The target is a putative HIT family hydrolase from Alphaproteobacteria. Its binding site spans two helices and nearby loops, mixing hydrophobic and charged side chains.

Target sequence: MFKLNERIDNDTFEICELSLCKVLLMNDAQYPWIILVPMIEGMTEMHHIPQEKQAELYKNINQASEIMERLFAPKSLNVAALGNVVSQLHIHVVARFETDIAWPGPIWGQHPAQPYQNDERLNKLKEAFQQLQSRS

The starting minibinder has 75 residues: MRIRITFEDGSVRVIPVRDLEIEEDSPERTVLRFRDEDGNRHNLVLLYFDDGEVLLAWKSNGKLKIAADADVEVE

Co-folded model of the target and the binder:
């Protein structure tokens, strides 16, 4: 039975569900930063995803990545799976700018998170993502 | 040159601009990249939807702001 990891749940806000993945916004306003969690029990690595669903995982990553590009026009995207602290498979998609505080390094482990401080901004981001998903 | 941003709640941000690049200007999206007088770089995206809604995504100086129905003028 699939259940979202408690640490992931506490650190994020739910945005939407794609065909395979739950999409969540990381609570760090320093970066436009989402994660995709495949809704499959017991997954810890991307290659453990059943072969017949691996194309669907990639499709979900592409969908989310295209939305991030359209919404933020970043310099680049960083896409990664990092399972050392939380082993439940989750794929990060981060919109990067030459001006972000961690550039040119990866964002993980660089700076303390700065929570979103305005529920209205957070709700608008959720709505924007959902609108772009439904129009794709 | 200045960029004026008027938000839904009536608040206004005015940014003196040194360099302005219109990277994209299409029926679906406008992308502005610019440097303010303090040298900070800004990335400002306006997304246009068929129902007339507009979303602003503005990244500057370690801050990210999303707003609906924001009005952006270059003065």
């Amino acid at each position: 039975m699939f259940k979202l990891n408690e640490r992931i749940d506490n650190d994020t806000f739910e945005i939407c569900e794609l065909s395979l993945c739950k999409v969540l916004l990381m609570n760090d306003a320093q970066y436009p930063w989402i994660i995709l969690v495949p809704m499959i029990e017991g997954m810890t690595e991307m290659h453990h995803i059943p072969q017949e669903k691996q194309a669907e995982l990639y499709k979900n990553i592409n969908q989310a990545s295209e939305i991030m590009e359209r919404l933020f026009a970043p310099k680049s995207l960083n896409v990664a799976a990092l399972g050392n602290v939380v082993s439940q498979l989750h794929i990060h998609v981060v919109a990067r700018f030459e001006t972000d505080i961690a550039w040119p390094g990866p964002i993980w482990g660089q700076h303390p998170a700065q929570p979103y401080q305005n529920d209205e901004r957070l709700n608008k981001l959720k709505e924007a993502f959902q609108q772009l998903q439904s129009r794709s | 040159m200045r960029i004026r941003i008027t938000f839904e709640d009536g608040s206004v941000r005015v940014i003196p601009v040194r360099d302005l690049e219109i990277e994209e200007d299409s029926p679906e999206r406008t992308v502005l990249r610019f440097r303010d007088e303090d040298g900070n770089r800004h990335n400002l995206v306006l997304l246009y939807f068929d129902d007339g809604e507009v979303l602003l995504a503005w990244k500057s100086n370690g801050k990210l702001k999303i707003a609906a129905d924001a009005d952006v003028e270059v003065e």

All structures and outcomes here come from a model's assessment of the interface, not from measurement.

## Trial 1

Binder Glu8 grazes target Lys124, and Asp51 forms a salt bridge with target Arg135. Is the Glu8Asp, Asp51Asn variant tighter or looser than the start?

Neither; predicted affinity is about the same. Asn51 gives up the salt bridge, which therefore seems dispensable. The start remains the working design.

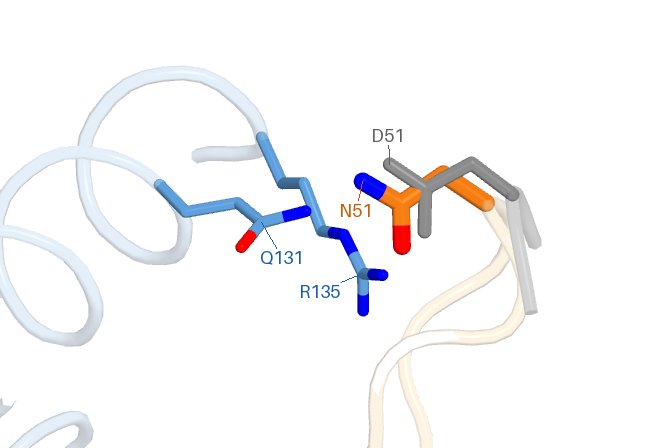
Asp51Asn near target Gln131 and Arg135, with the old side chain gray, the new one orange and target residues blue. Throughout, dashed lines are the polar contacts of just the one model drawn; the text counts only contacts that most of the models share.

## Trial 2

Binder Ala57, Lys65 and Ala68 rest against target Leu71 and Phe72, Arg121, and Lys124, respectively. What would you expect Ala57Asn, Lys65Thr and Ala68Val to do to binding?

Probably nothing, the model says. Asn57 hydrogen-bonds to target Leu71's backbone and Thr65 removes a charge repulsion, but polar contacts lost elsewhere may offset this.

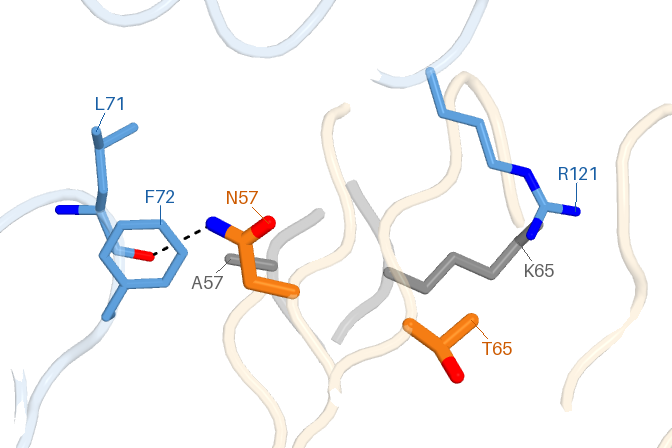
Ala57Asn and Lys65Thr near target Leu71, Phe72 and Arg121.

## Trial 3

Binder Lys59 touches target Phe97, while Ile66 meets target Phe72, Lys124 and Leu125. How would Lys59Gln and Ile66Val, with Ala57Asn again, change engagement?

They greatly strengthen predicted engagement, and this becomes the working design. Gln59 hydrogen-bonds to target Thr99's backbone and side chain, and Val66 sits against target Arg121 and Leu125. Securing the Thr99 loop plausibly helps, though no change is isolated.

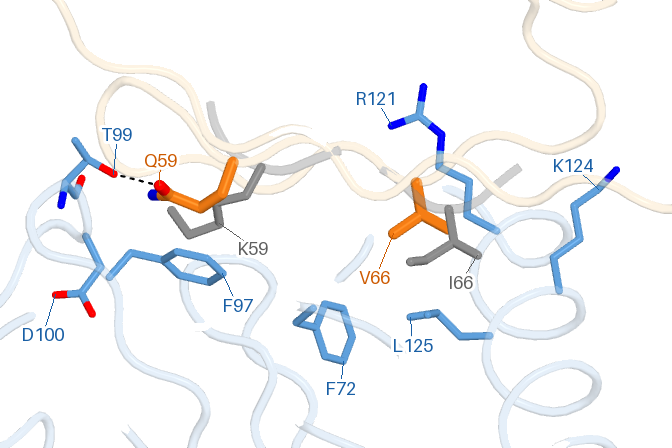
Lys59Gln and Ile66Val near target Phe97, Thr99, Arg121 and Leu125.

## Trial 4

Binder Glu24 pairs with target Arg70, while binder Asn43, Gln59 and Gly62 hydrogen-bond to target Thr99. Would Glu24Trp, Asn43Lys, Gln59Leu and Gly62His make binding worse or better?

Far worse, in the prediction. His62 still reaches the target loop, but the salt bridge and the Thr99 bonds from binder positions 43 and 59 vanish, probably at a cost.

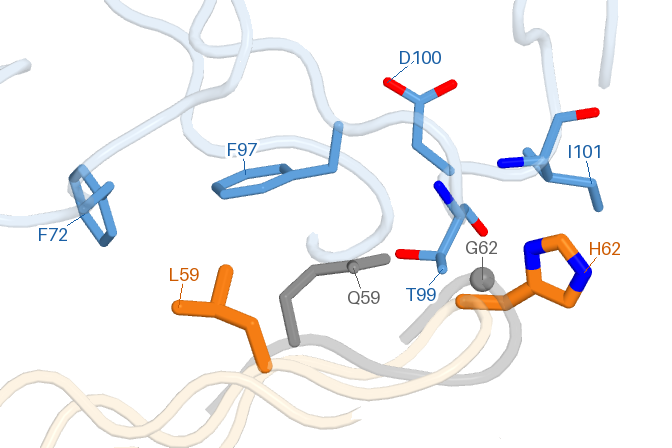
Gly62His and Gln59Leu near target Phe97, Thr99 and Ile101.

## Trial 5

Binder Glu8 and Glu53 lie near target glutamates, the latter also bonding to target Gln131, and binder Glu28 brushes target Arg70. Do Glu8Gln, Glu28Asp and Glu53Ala leave binding unchanged?

Yes, computed binding is about level. Asp28 pairs with target Arg70 and repulsions ease, perhaps balancing the lost hydrogen bond.

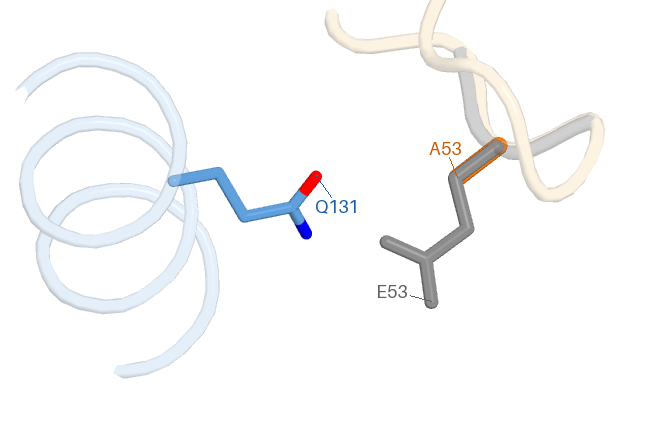
Glu53Ala near target Gln131.

## Trial 6

Binder Gln59 and the backbone of Gly62 both hold target Thr99. Would a Gln59Leu, Gly62Arg variant be preferred over the working design?

No, the working design is predicted to bind far better. Leu59 touches target Phe97 and Arg62 touches target Ile101, but neither bonds to Thr99. Packing apparently cannot replace those hydrogen bonds.

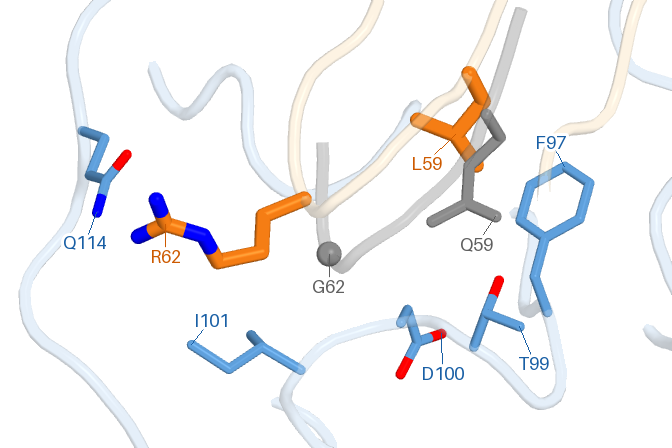
Gln59Leu and Gly62Arg near target Phe97, Thr99 and Ile101.

## Trial 7

Binder Glu24 and Arg29 engage target Arg70, Asp50 skims target Arg135, and Leu64 meets target Pro32 and Phe72. Do Glu24Phe, Arg29Lys, Asp50Leu and Leu64Val give a tighter or looser binder?

Much looser, by prediction, and the model cannot place it reliably. Losing the charge pairing with Arg70 may contribute.

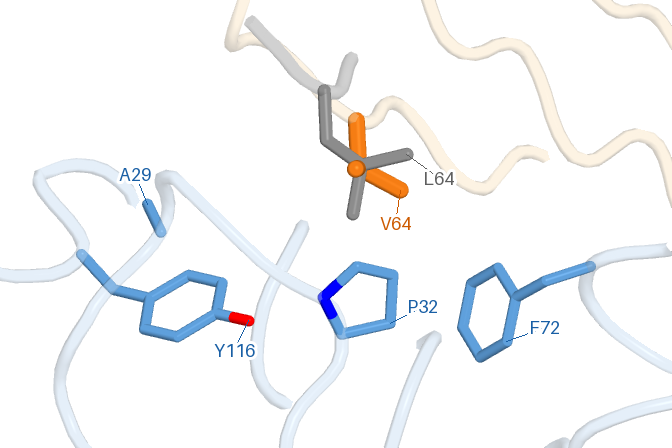
Leu64Val near target Pro32 and Phe72.

## Trial 8

On the binder's sheet, Val45 covers target Phe72 and Ala73, Leu47 meets target Leu71, and Leu55 grazes both helices. What might Val45Asp, Leu47Val and Leu55Asp do to binding?

They are expected to weaken it greatly. No dependable complex emerges, likely because burying carboxylates against a hydrophobic patch is costly.

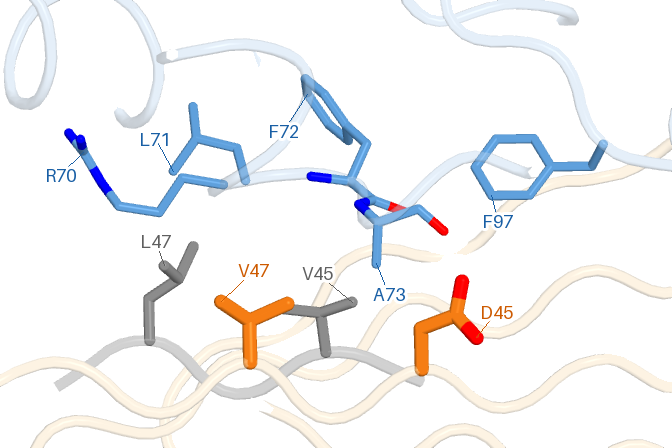
Val45Asp and Leu47Val near target Leu71, Phe72 and Ala73.

## Trial 9

Binder Arg29 bonds to the target backbone at Glu69 and Arg70. Binder Arg41 and Asn43 adjoin target Thr99, and Val66 touches target Leu125. How would Arg29Trp, Arg41Asn, Asn43Ile and Val66Asp alter engagement?

Modelled engagement falls sharply, leaving the binder's position uncertain. Removing hydrogen-bonding groups and putting charge beside a leucine could both hurt.

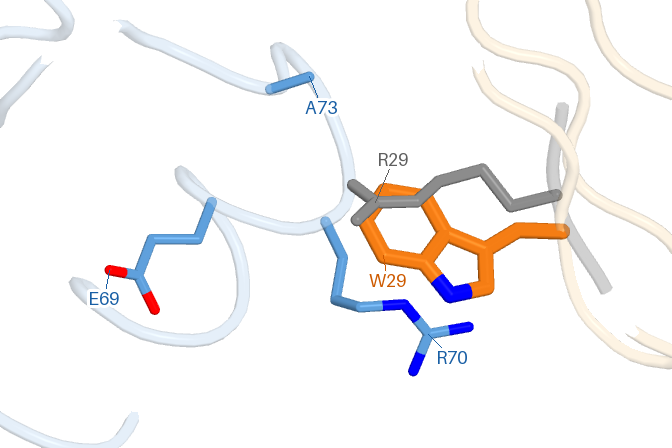
Arg29Trp near target Glu69, Arg70 and Ala73.

## Trial 10

Binder Glu53 bonds to target Gln131, and Leu64 leans on target Pro32 and Phe72. Would Glu53Tyr and Leu64Val make binding worse or better?

Worse, as computed. Tyr53 only skims the helix, and Val64 keeps its partners, but binder Gln59 loses its bond to target Thr99's backbone. The pair may unsettle that loop contact indirectly.

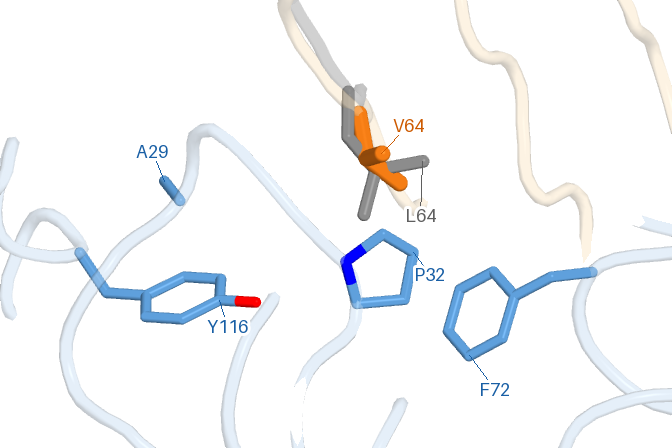
Leu64Val near target Ala29, Pro32 and Phe72.

## Trial 11

Binder Arg33 and Asn43 bond to target Ala73 and Thr99, respectively, while Phe49 lies on target Ala128, Gln131 and Leu132. Do Arg33Gln, Asn43Glu and Phe49Tyr leave binding unchanged?

No, predicted binding drops steeply, with no trustworthy contacts to inspect. One possibility is that Glu43 sits poorly beside the target's acidic Thr99 loop.

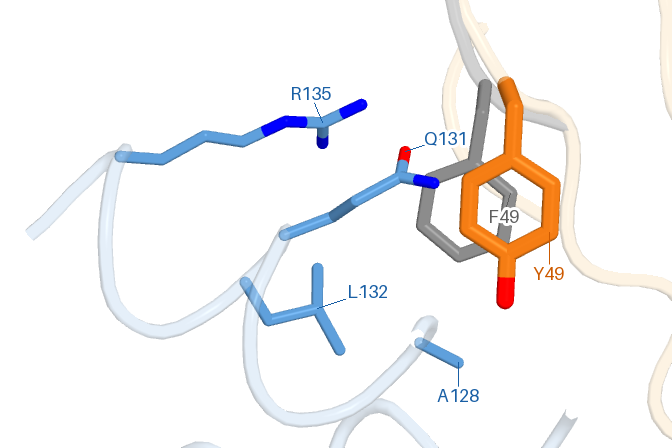
Phe49Tyr, overlaid on the earlier design's pose, near target Ala128, Gln131 and Leu132.

## Trial 12

Binder Glu8, Phe49 and Val66 face one target helix, near its Glu120, Ala128 and Leu125, respectively. Would a variant with Glu8Trp, Phe49Asp and Val66Tyr be preferred?

No, its predicted binding is far weaker and its placement unresolved. Aspartate sacrifices aromatic packing, and tyrosine may crowd valine's space.

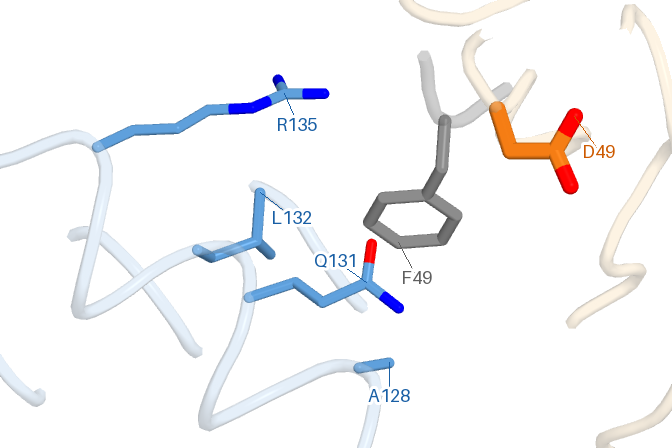
Phe49Asp, overlaid on the earlier design's pose, near target Ala128 and Leu132.

## Trial 13

Binder Glu28 brushes target Arg70, Phe49 covers target Ala128, and Gln59 holds target Thr99. Is the Glu28Arg, Phe49Asp, Gln59Ile variant tighter or looser?

Looser, the model predicts. Asp49 makes only glancing contact, and Ile59 meets target Phe72 and Phe97 without hydrogen bonding. Both losses probably matter.

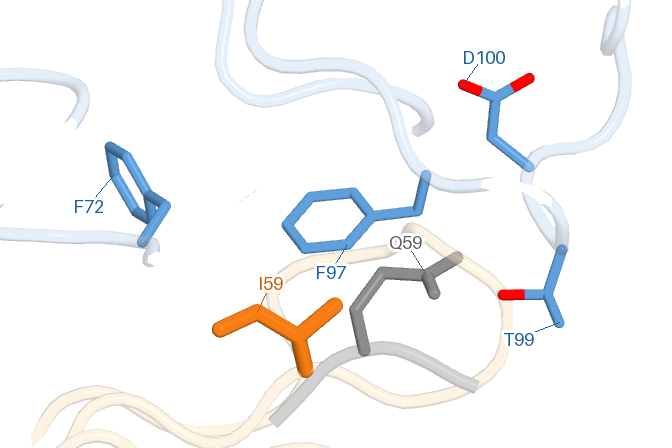
Gln59Ile near target Phe72, Phe97 and Thr99.

## Trial 14

Binder Val45, Leu47 and Phe49 form a hydrophobic row across target Phe72, Leu71 and Ala128, while Gln59 grips the target loop. What would you expect from Val45Ala, Leu47Thr, Phe49Asp and Gln59Leu?

Much weaker predicted binding, without a reliable arrangement. The changes probably strip away packing and hydrogen bonds together.

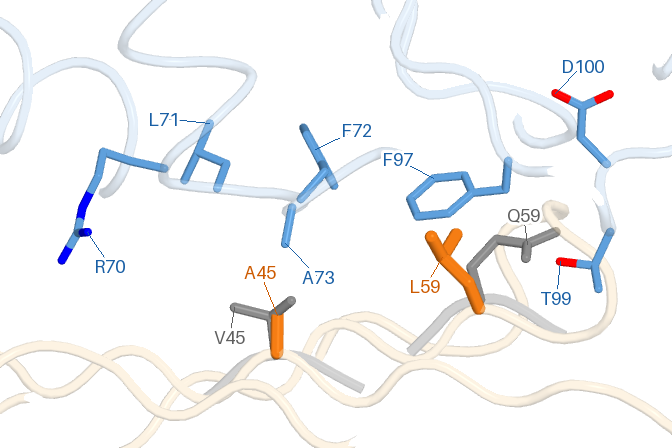
Gln59Leu and Val45Ala, overlaid on the earlier design's pose, near target Phe72, Phe97 and Thr99.

## Trial 15

Binder Trp58 and Lys65, on neighboring strands, have no lasting contact with the target. How would Trp58Tyr and Lys65Thr change engagement?

They strengthen it in the model, and both join the working design. Neither new residue touches the target steadily, so contacts do not explain the gain.

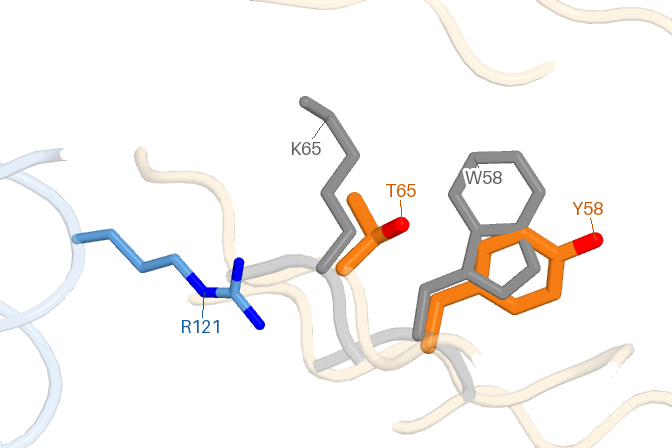
Lys65Thr and Trp58Tyr with target Arg121.

## Trial 16

Binder Glu8 lies near target Glu120, Arg41 grazes target Glu98, Tyr48 skims target Arg135, and Gln59 holds target Thr99. Would Glu8Asp, Arg41Glu, Tyr48Trp and Gln59Arg make binding worse or better?

Far worse, as modelled. Asp8 pairs with target Arg121, but Arg59 turns to target Gln30's backbone and binder Gly62 also releases Thr99. Loosening that loop is the likely cause.

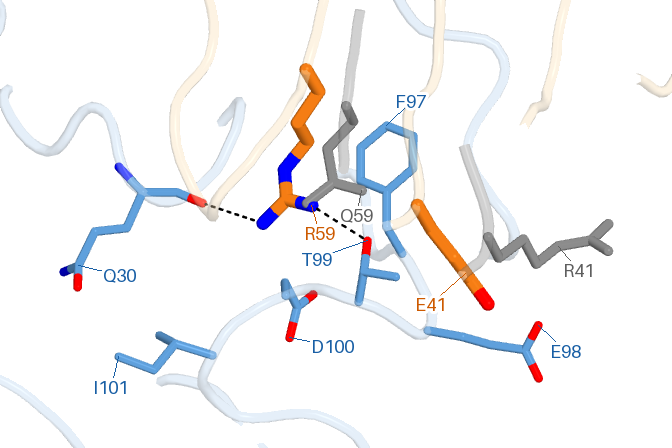
Gln59Arg and Arg41Glu near target Gln30, Glu98 and Thr99.

## Trial 17

Binder Glu23 has no steady partner, Asn61 brushes target Thr99, and binder Glu53 and Ala68 contact target Lys124. Do Glu23Val, Glu53Asp, Asn61Pro and Ala68Val leave binding unchanged?

No, predicted binding rises, and all are kept. Asp53 retains the salt bridge to target Lys124 and adds packing, while Val68 also reaches target Glu120. A snugger fit along this helix may help, though no single change can be credited.

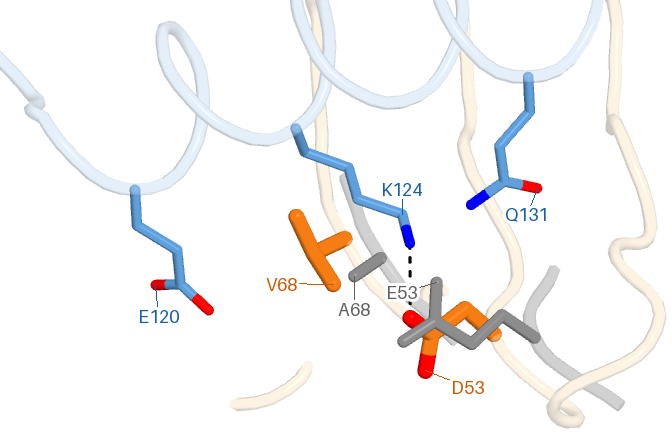
Glu53Asp and Ala68Val near target Glu120, Lys124 and Gln131.

## The resulting design

The overall best comes from trial 17, includes the changes from trials 3 and 15, and is predicted to bind far better than the start: MRIRITFEDGSVRVIPVRDLEIVEDSPERTVLRFRDEDGNRHNLVLLYFDDGDVLLNYQSPGKLTVAVDADVEVE

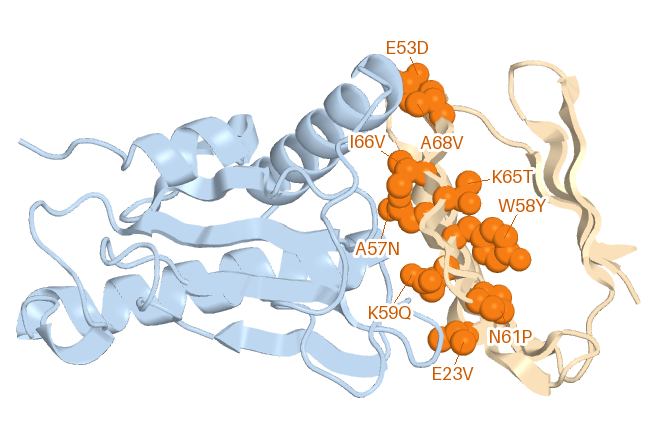
The whole final complex, with the target pale blue, the binder pale orange and side chains that differ from the start as orange spheres.

The predictions favor a hydrophobic sheet face, with binder Val45, Leu47, Phe49, Leu55, Leu64 and Val66 covering target Pro32, Leu71, Phe72, Leu125 and Ala128. Around it, they favor hydrogen-bond donors, binder Arg29, Arg33, Asn43 and Asn57, along the target backbone from Glu69 to Ala73. At the rim, binder Glu24 and Asp53 complement target Arg70 and Lys124, although the salt bridge to target Arg135 seems optional.

The most consistent preference is for binder Gln59 and Gly62 holding target Thr99's backbone. Every variant replacing that glutamine fares worse, though always alongside other changes. The predictions argue against swapping it for a hydrophobic residue or arginine, and against placing acids in the hydrophobic face.